# Side-chain edits in a minibinder against a DUF2185 protein

The target was a DUF2185 domain-containing protein from Bacteroidales. Its site consisted of strands bearing aromatic and aliphatic side chains, bordered by loops rich in aspartate and glutamate.

Target sequence: MKLKEEQKNKSVLTTSYVLTNGSPVTFVLYDEDGDWQLFGEEDVTDDEDAYLVSVDEILEMEPALRKLPDLQPGQAATREKDSTRWFIVEEEK

Starting binder sequence: SRPNMSPAERMARGIKKLLINNNEAFIKVLEKIENEKHKAKIEEIIKKLKDLLTKTLGATKLEEIHKLKKEGRKVLLEAQDLREKIEEEEAAQ

The two are predicted to dock like this:
Amino acid sequence: MKLKEEQKNKSVLTTSYVLTNGSPVTFVLYDEDGDWQLFGEEDVTDDEDAYLVSVDEILEMEPALRKLPDLQPGQAATREKDSTRWFIVEEEK
Amino acid sequence: SRPNMSPAERMARGIKKLLINNNEAFIKVLEKIENEKHKAKIEEIIKKLKDLLTKTLGATKLEEIHKLKKEGRKVLLEAQDLREKIEEEEAAQ
Repeated sequence: MKLKEEQKNKSVLTTSYVLTNGSPVTFVLYDEDGDWQLFGEEDVTDDEDAYLVSVDEILEMEPALRKLPDLQPGQAATREKDSTRWFIVEEEK
Repeated sequence: SRPNMSPAERMARGIKKLLINNNEAFIKVLEKIENEKHKAKIEEIIKKLKDLLTKTLGATKLEEIHKLKKEGRKVLLEAQDLREKIEEEEAAQ
């Protein structure tokens, strides 16, 4: 599943650092529950740091997400904050 | 559906499943390695992963899950580095 192909109004999980502070999204998890989770480089230290945002809104805020590869549930991808090239995080190999 | 879960609870649940699956997969990979020179280090890393797995199974708060994710990443990198070293040594024989 590619994030850019999701329903525009579907909610995804992100942090206040991304949503409020404009931190670049550098880590994306498509989890086994079917939730998308989007993180910057900041540590999440409080439950109040977790927020919902629409797919449409986060794609507008973080254009690098349009280049996110196809992820299966349970897969994650990462990038350097100055790059639009994503790498799928592998569990083994 | 899970209508009563907060954004933080959904985030924690999805990450928790990722951590459990990754730790279990890596323990199985490491347990298959037969290498007398590095046996003690392999066993040390397996112990770290099992300890993290126990902590992760009992964790419920997002902050705790994120700390376990960071700790787990360090151990998984250590495991990957050891596997690469063993493969290089065996290829050089």

The 93-residue minibinder met this site with helices 1 and 3. Each variant carried one binder edit and was compared with the current lead, initially the starting design. All structures and binding effects were computed, and none was measured experimentally.

Variant 1. Glu63→Lys in helix 3 strengthened the modelled interaction and was carried forward. Both side chains lay against target Thr45, while binder His66 gained contact with target Asp43. Replacing a negative charge with a positive one probably suited this acidic loop.

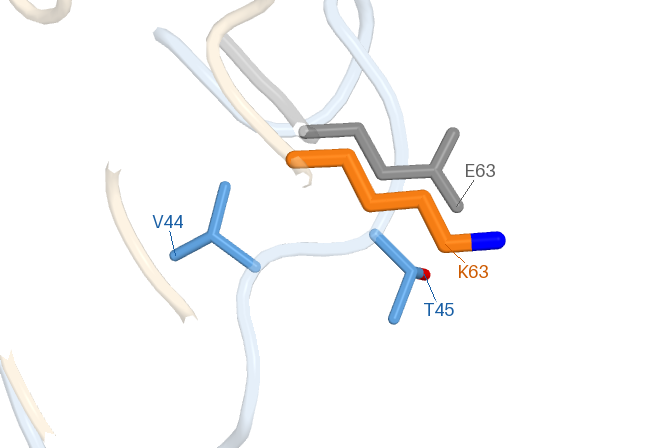
Glu63→Lys near target Val44 and Thr45, with the old side chain gray, the new one orange and target residues blue. In every panel, a dashed line is a polar contact in that particular model; the discussion ignores those that don't recur across predictions.

Variant 2. Met11→Leu in helix 1 made the modelled interaction much weaker. Methionine had contacted target Leu13, Thr14, Gln37, Phe39 and Ala50, with a backbone hydrogen bond to Gln37. The variant could not be placed reliably; branched leucine may have fitted poorly where flexible methionine had lain.

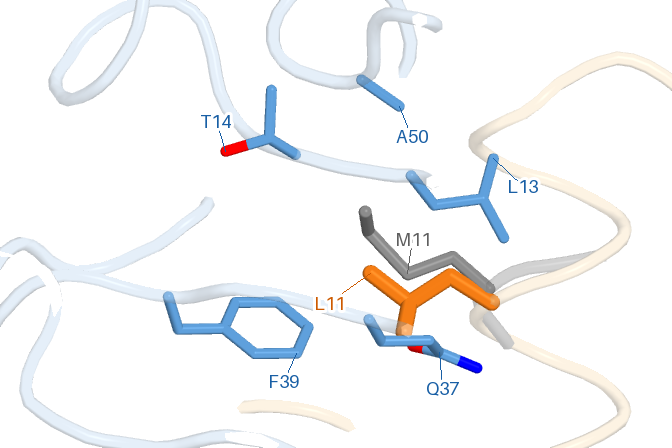
Met11→Leu overlaid on the earlier pose, with target Leu13, Thr14, Gln37, Phe39 and Ala50.

Variant 3. With Arg13→Asn in helix 1, the modelled interaction weakened. Arginine's packing and salt bridge with target Asp33 gave way to a hydrogen bond, suggesting that a short, neutral amide could not replace the charge pair.

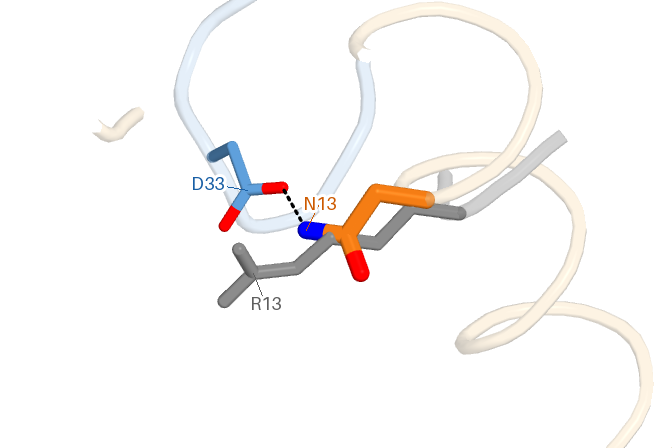
Arg13→Asn beside target Asp33.

Variant 4. Met11→Gly greatly weakened the modelled interaction. No dependable pose emerged, plausibly because glycine left nothing to fill methionine's place among target Leu13, Phe39 and their neighbours.

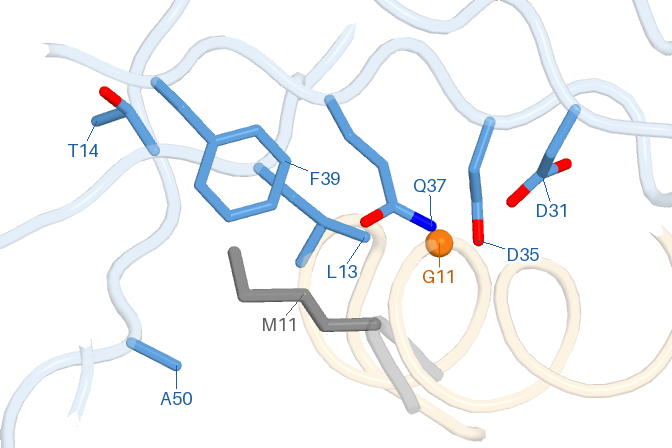
Met11→Gly overlaid on the earlier pose, with target residues including Leu13, Gln37 and Phe39.

Variant 5. Gly14→Lys in helix 1 left the modelled interaction far weaker. Glycine had only grazed target Leu29, Asp31 and Gln37, and with lysine the binder's placement became uncertain. There was probably too little room for a long side chain, even one complementary to the nearby acids.

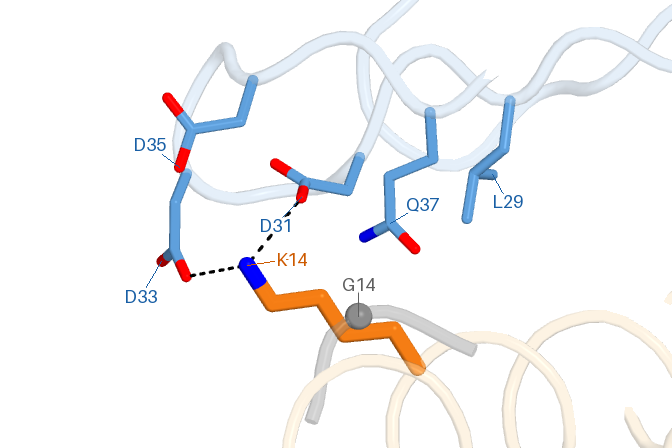
Gly14→Lys among target Leu29, Asp31, Asp33, Asp35 and Gln37.

Variant 6. After Ala8→Leu in helix 1, the modelled interaction was much weaker. Alanine had rested on target Asp47, whereas leucine met Asp49 and Ala50. Binder Lys63 gained a salt bridge to target Asp46, but binder His66 lost contact with target Asp43. The added bulk may have disturbed the fit along this acidic stretch.

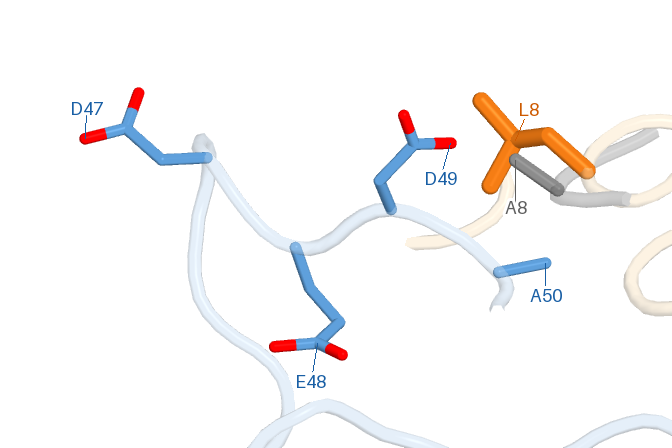
Ala8→Leu beside target Asp47, Glu48, Asp49 and Ala50.

Variant 7. Arg73→Ile in helix 3 gave a stronger modelled interaction and joined Lys63 in the current lead. Arginine had only skimmed target Thr78, Val89 and Glu90; isoleucine settled against Phe27 and Val89. Binder Leu18 and Leu76 also gained contacts with target Ala76 and Val89, respectively. A compact hydrophobic residue apparently suited these nonpolar strand residues better.

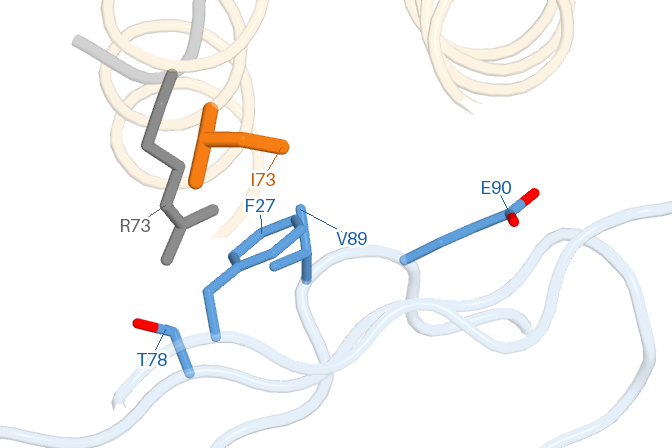
Arg73→Ile with target Phe27, Thr78, Val89 and Glu90.

Variant 8. Gly14→Gln weakened the modelled interaction sharply. Glutamine reached target Asp31 and hydrogen-bonded to the backbone of Glu32, with which binder Lys17 gained a salt bridge. However, binder Pro7 and Ala8 lost contact with target Leu52 and Asp47, and binder Met11 lost its backbone hydrogen bond. Accommodating the side chain probably displaced the start of helix 1.

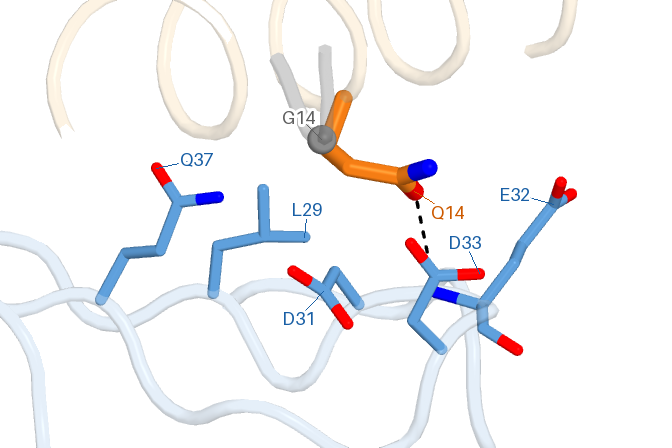
Gly14→Gln among target Leu29, Asp31, Glu32, Asp33 and Gln37.

Variant 9. Gln80→Lys in helix 3 left the modelled interaction essentially unchanged and was not kept. Both residues hydrogen-bonded to the backbone of target Ile88, and the added charge seemed to offer little.

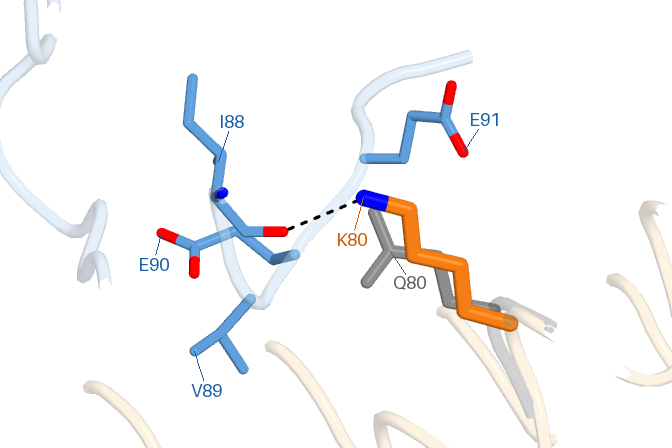
Gln80→Lys near target Ile88, Val89, Glu90 and Glu91.

Variant 10. With His66→Tyr in helix 3, the modelled interaction stayed about level, and the current lead kept histidine. Both rings contacted target Phe39, Asp43 and Val44, but the hydrogen bond moved from the backbone of target Val44 to that of Glu42. The new bond may have helped offset losses elsewhere, including the bond from binder Lys70 to the backbone of target Glu41.

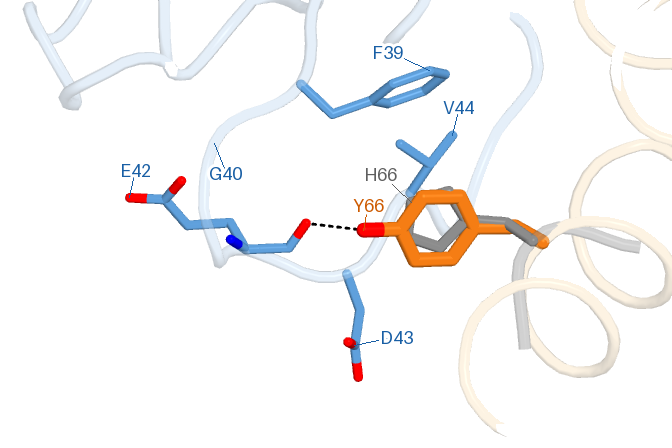
His66→Tyr with target Phe39, Gly40, Glu42, Asp43 and Val44.

Variant 11. Arg83→Ile in helix 3 made the modelled interaction stronger and was retained alongside Lys63 and Ile73. Either residue merely brushed target Glu91, so direct contacts did not explain the gain. Binder Leu77 now met target Thr78, and binder Gln80 added a hydrogen bond to the backbone of target Glu90, while binder Ile73 lost target Val89. The helix may have settled differently.

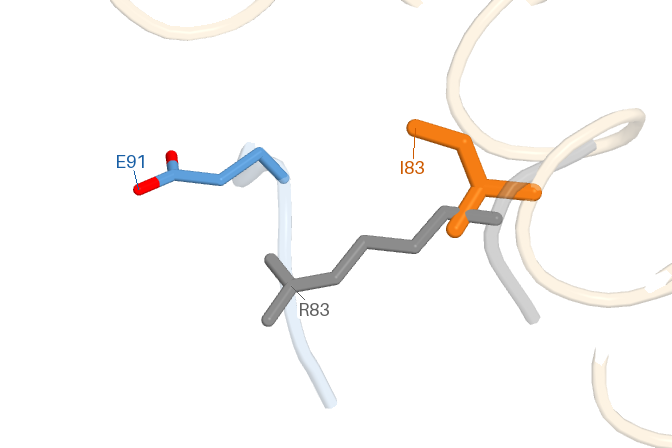
Arg83→Ile near target Glu91.

Variant 12. Gln80→Arg produced a weaker modelled interaction. Glutamine's hydrogen bonds to the backbone of target Ile88 and Glu90 were replaced by glancing contacts. Since lysine had been tolerated in an earlier lead, arginine's shape was a likelier cause than its charge.

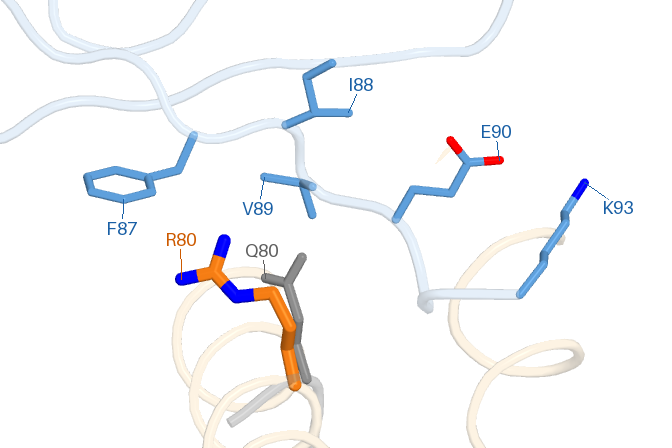
Gln80→Arg with target Phe87, Ile88, Val89, Glu90 and Lys93.

Variant 13. Leu62→Ser in helix 3 greatly weakened the modelled interaction. Leucine had leaned on target Val44, whereas serine scarcely reached Asp47. Binder His66 also lost its contact with target Asp43 and its hydrogen bond to Val44, suggesting that leucine helped hold this loop against the helix.

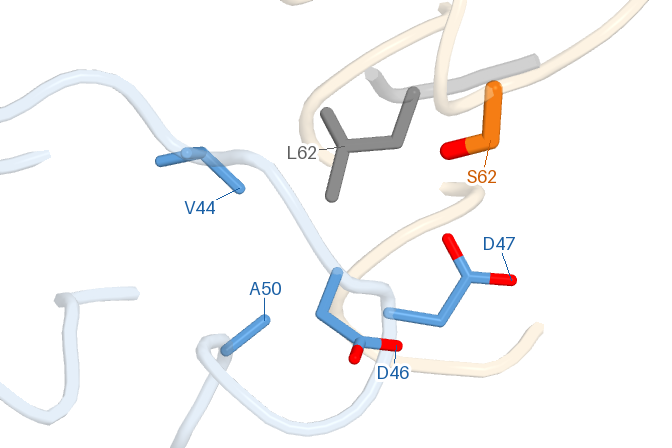
Leu62→Ser near target Val44, Asp46, Asp47 and Ala50.

Variant 14. After Leu62→Met, the modelled interaction was far weaker. Methionine found no lasting target contact in place of Val44, and binder His66 and Lys70 lost their hydrogen bonds to the target loop's backbone. Hydrophobicity without leucine's shape appeared insufficient.

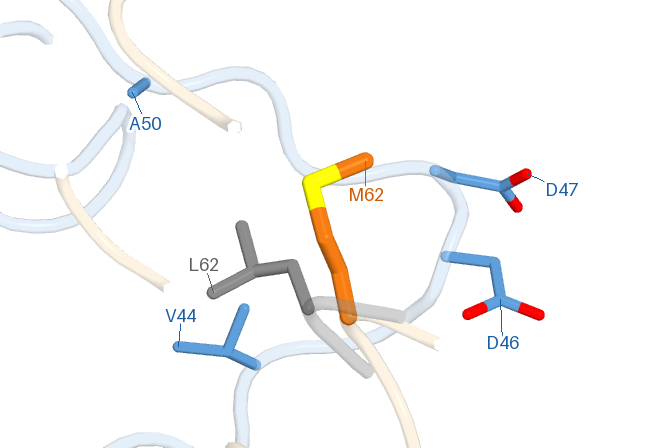
Leu62→Met near target Val44, Asp46, Asp47 and Ala50.

Variant 15. Met11→Thr weakened the modelled interaction. Threonine preserved the backbone hydrogen bond and contacts with target Gln37 and Phe39, but lost Leu13, Thr14 and Ala50, probably through shorter reach. The contacts did not explain why the penalty was milder than for leucine, which was tried in an earlier lead.

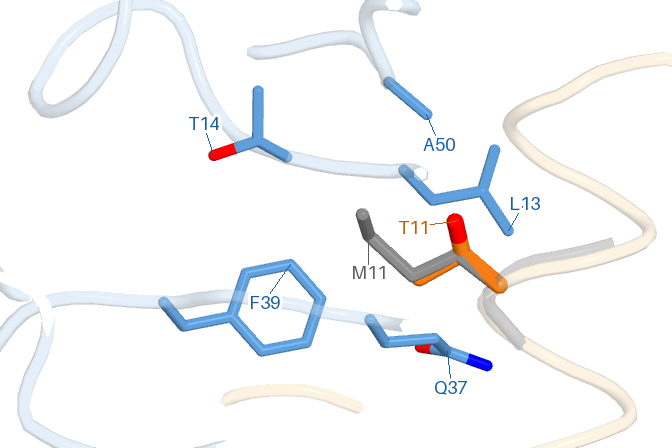
Met11→Thr with target Leu13, Thr14, Gln37, Phe39 and Ala50.

Variant 16. With Phe26→Gln in helix 1, the modelled interaction became weaker. The ring had lain against target Glu90 and Glu91, while glutamine made no persistent contact. Binder Lys69, Leu76 and Leu77 also lost contacts, so the ring may have helped position helix 3.

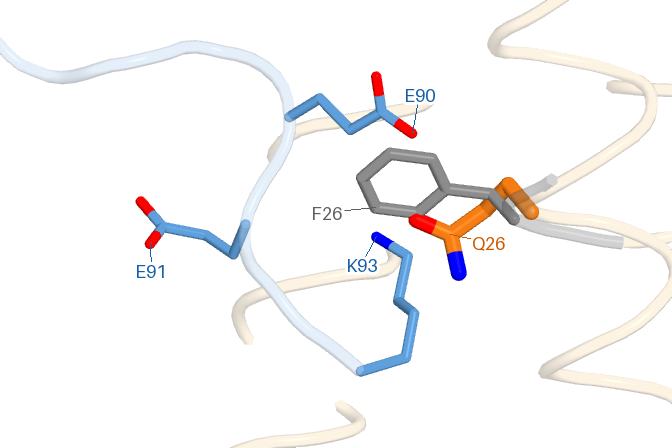
Phe26→Gln beside target Glu90, Glu91 and Lys93.

Variant 17. Gly14→Lys, now in a lead carrying Ile73 and Ile83, made the modelled interaction much weaker. Glycine's light contact with target Leu29, Asp31 and Gln37 again gave way to an unreliable pose, consistent with crowding that the helix 3 edits had not relieved.

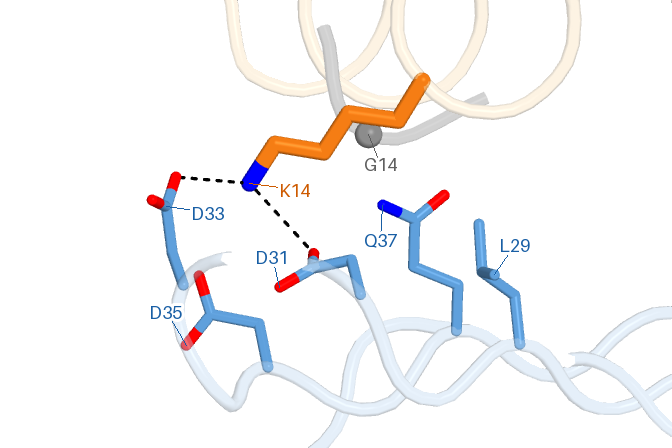
Gly14→Lys among target Leu29, Asp31, Asp33, Asp35 and Gln37.

Variant 18. His66→Phe resulted in a weaker modelled interaction. Phenylalanine kept the contacts with target Phe39, Asp43 and Val44, but its ring could not hydrogen-bond to the loop backbone. Tyrosine's tolerance pointed to that missing bond as a cause, although binder Glu87 also came close to the like-charged target Glu92.

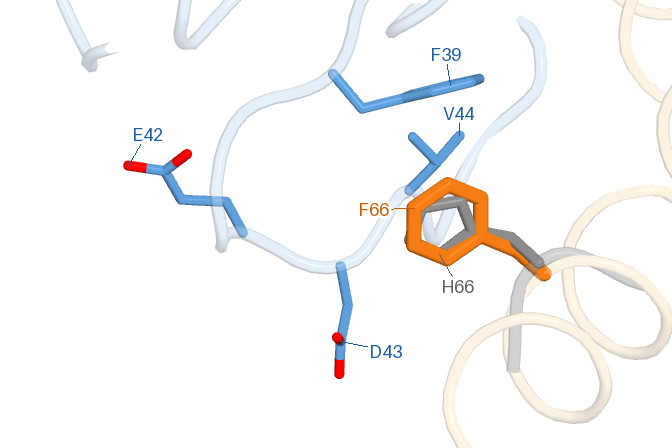
His66→Phe with target Phe39, Glu42, Asp43 and Val44.

The best design overall was variant 11, combining Glu63→Lys, Arg73→Ile and Arg83→Ile. Its modelled interaction was much stronger than that of the starting design, and its interface was predicted with confidence.

Final binder sequence: SRPNMSPAERMARGIKKLLINNNEAFIKVLEKIENEKHKAKIEEIIKKLKDLLTKTLGATKLKEIHKLKKEGIKVLLEAQDLIEKIEEEEAAQ

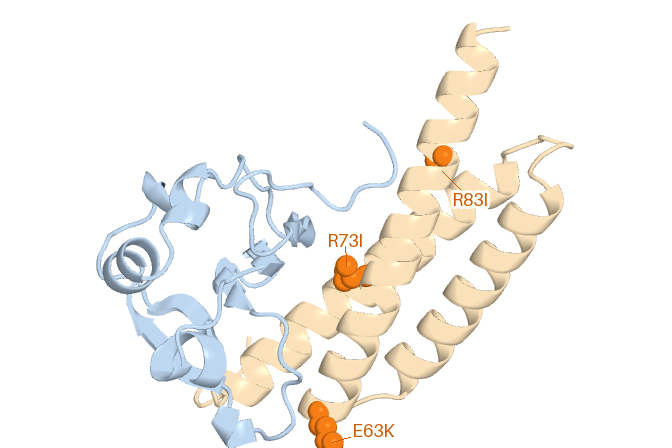
The final complex, with the target pale blue, the binder pale orange and side chains differing from the start as orange spheres.

On binder helix 1, the predictions favored a long, flexible Met11 against the target strands and Gly14 where space appeared tight. They also favored positively charged Arg13 opposite target Asp33, and an aromatic binder Phe26 against target Glu90 and Glu91.

On binder helix 3, they favored branched Leu62, positive Lys63 and a hydrogen-bonding ring at position 66, either histidine or tyrosine, along the target's acidic loop. Farther along, isoleucine was preferred to arginine at binder positions 73 and 83, and position 80 was best served by a donor able to reach the target backbone, such as glutamine.

The predictions disfavored added bulk at binder positions 8 and 14, even conservative replacements of Met11 or Leu62, and loss of the polar bonds at positions 13, 66 and 80. Despite the target's acidity, positive charge appeared to help only where it also fitted the local surface.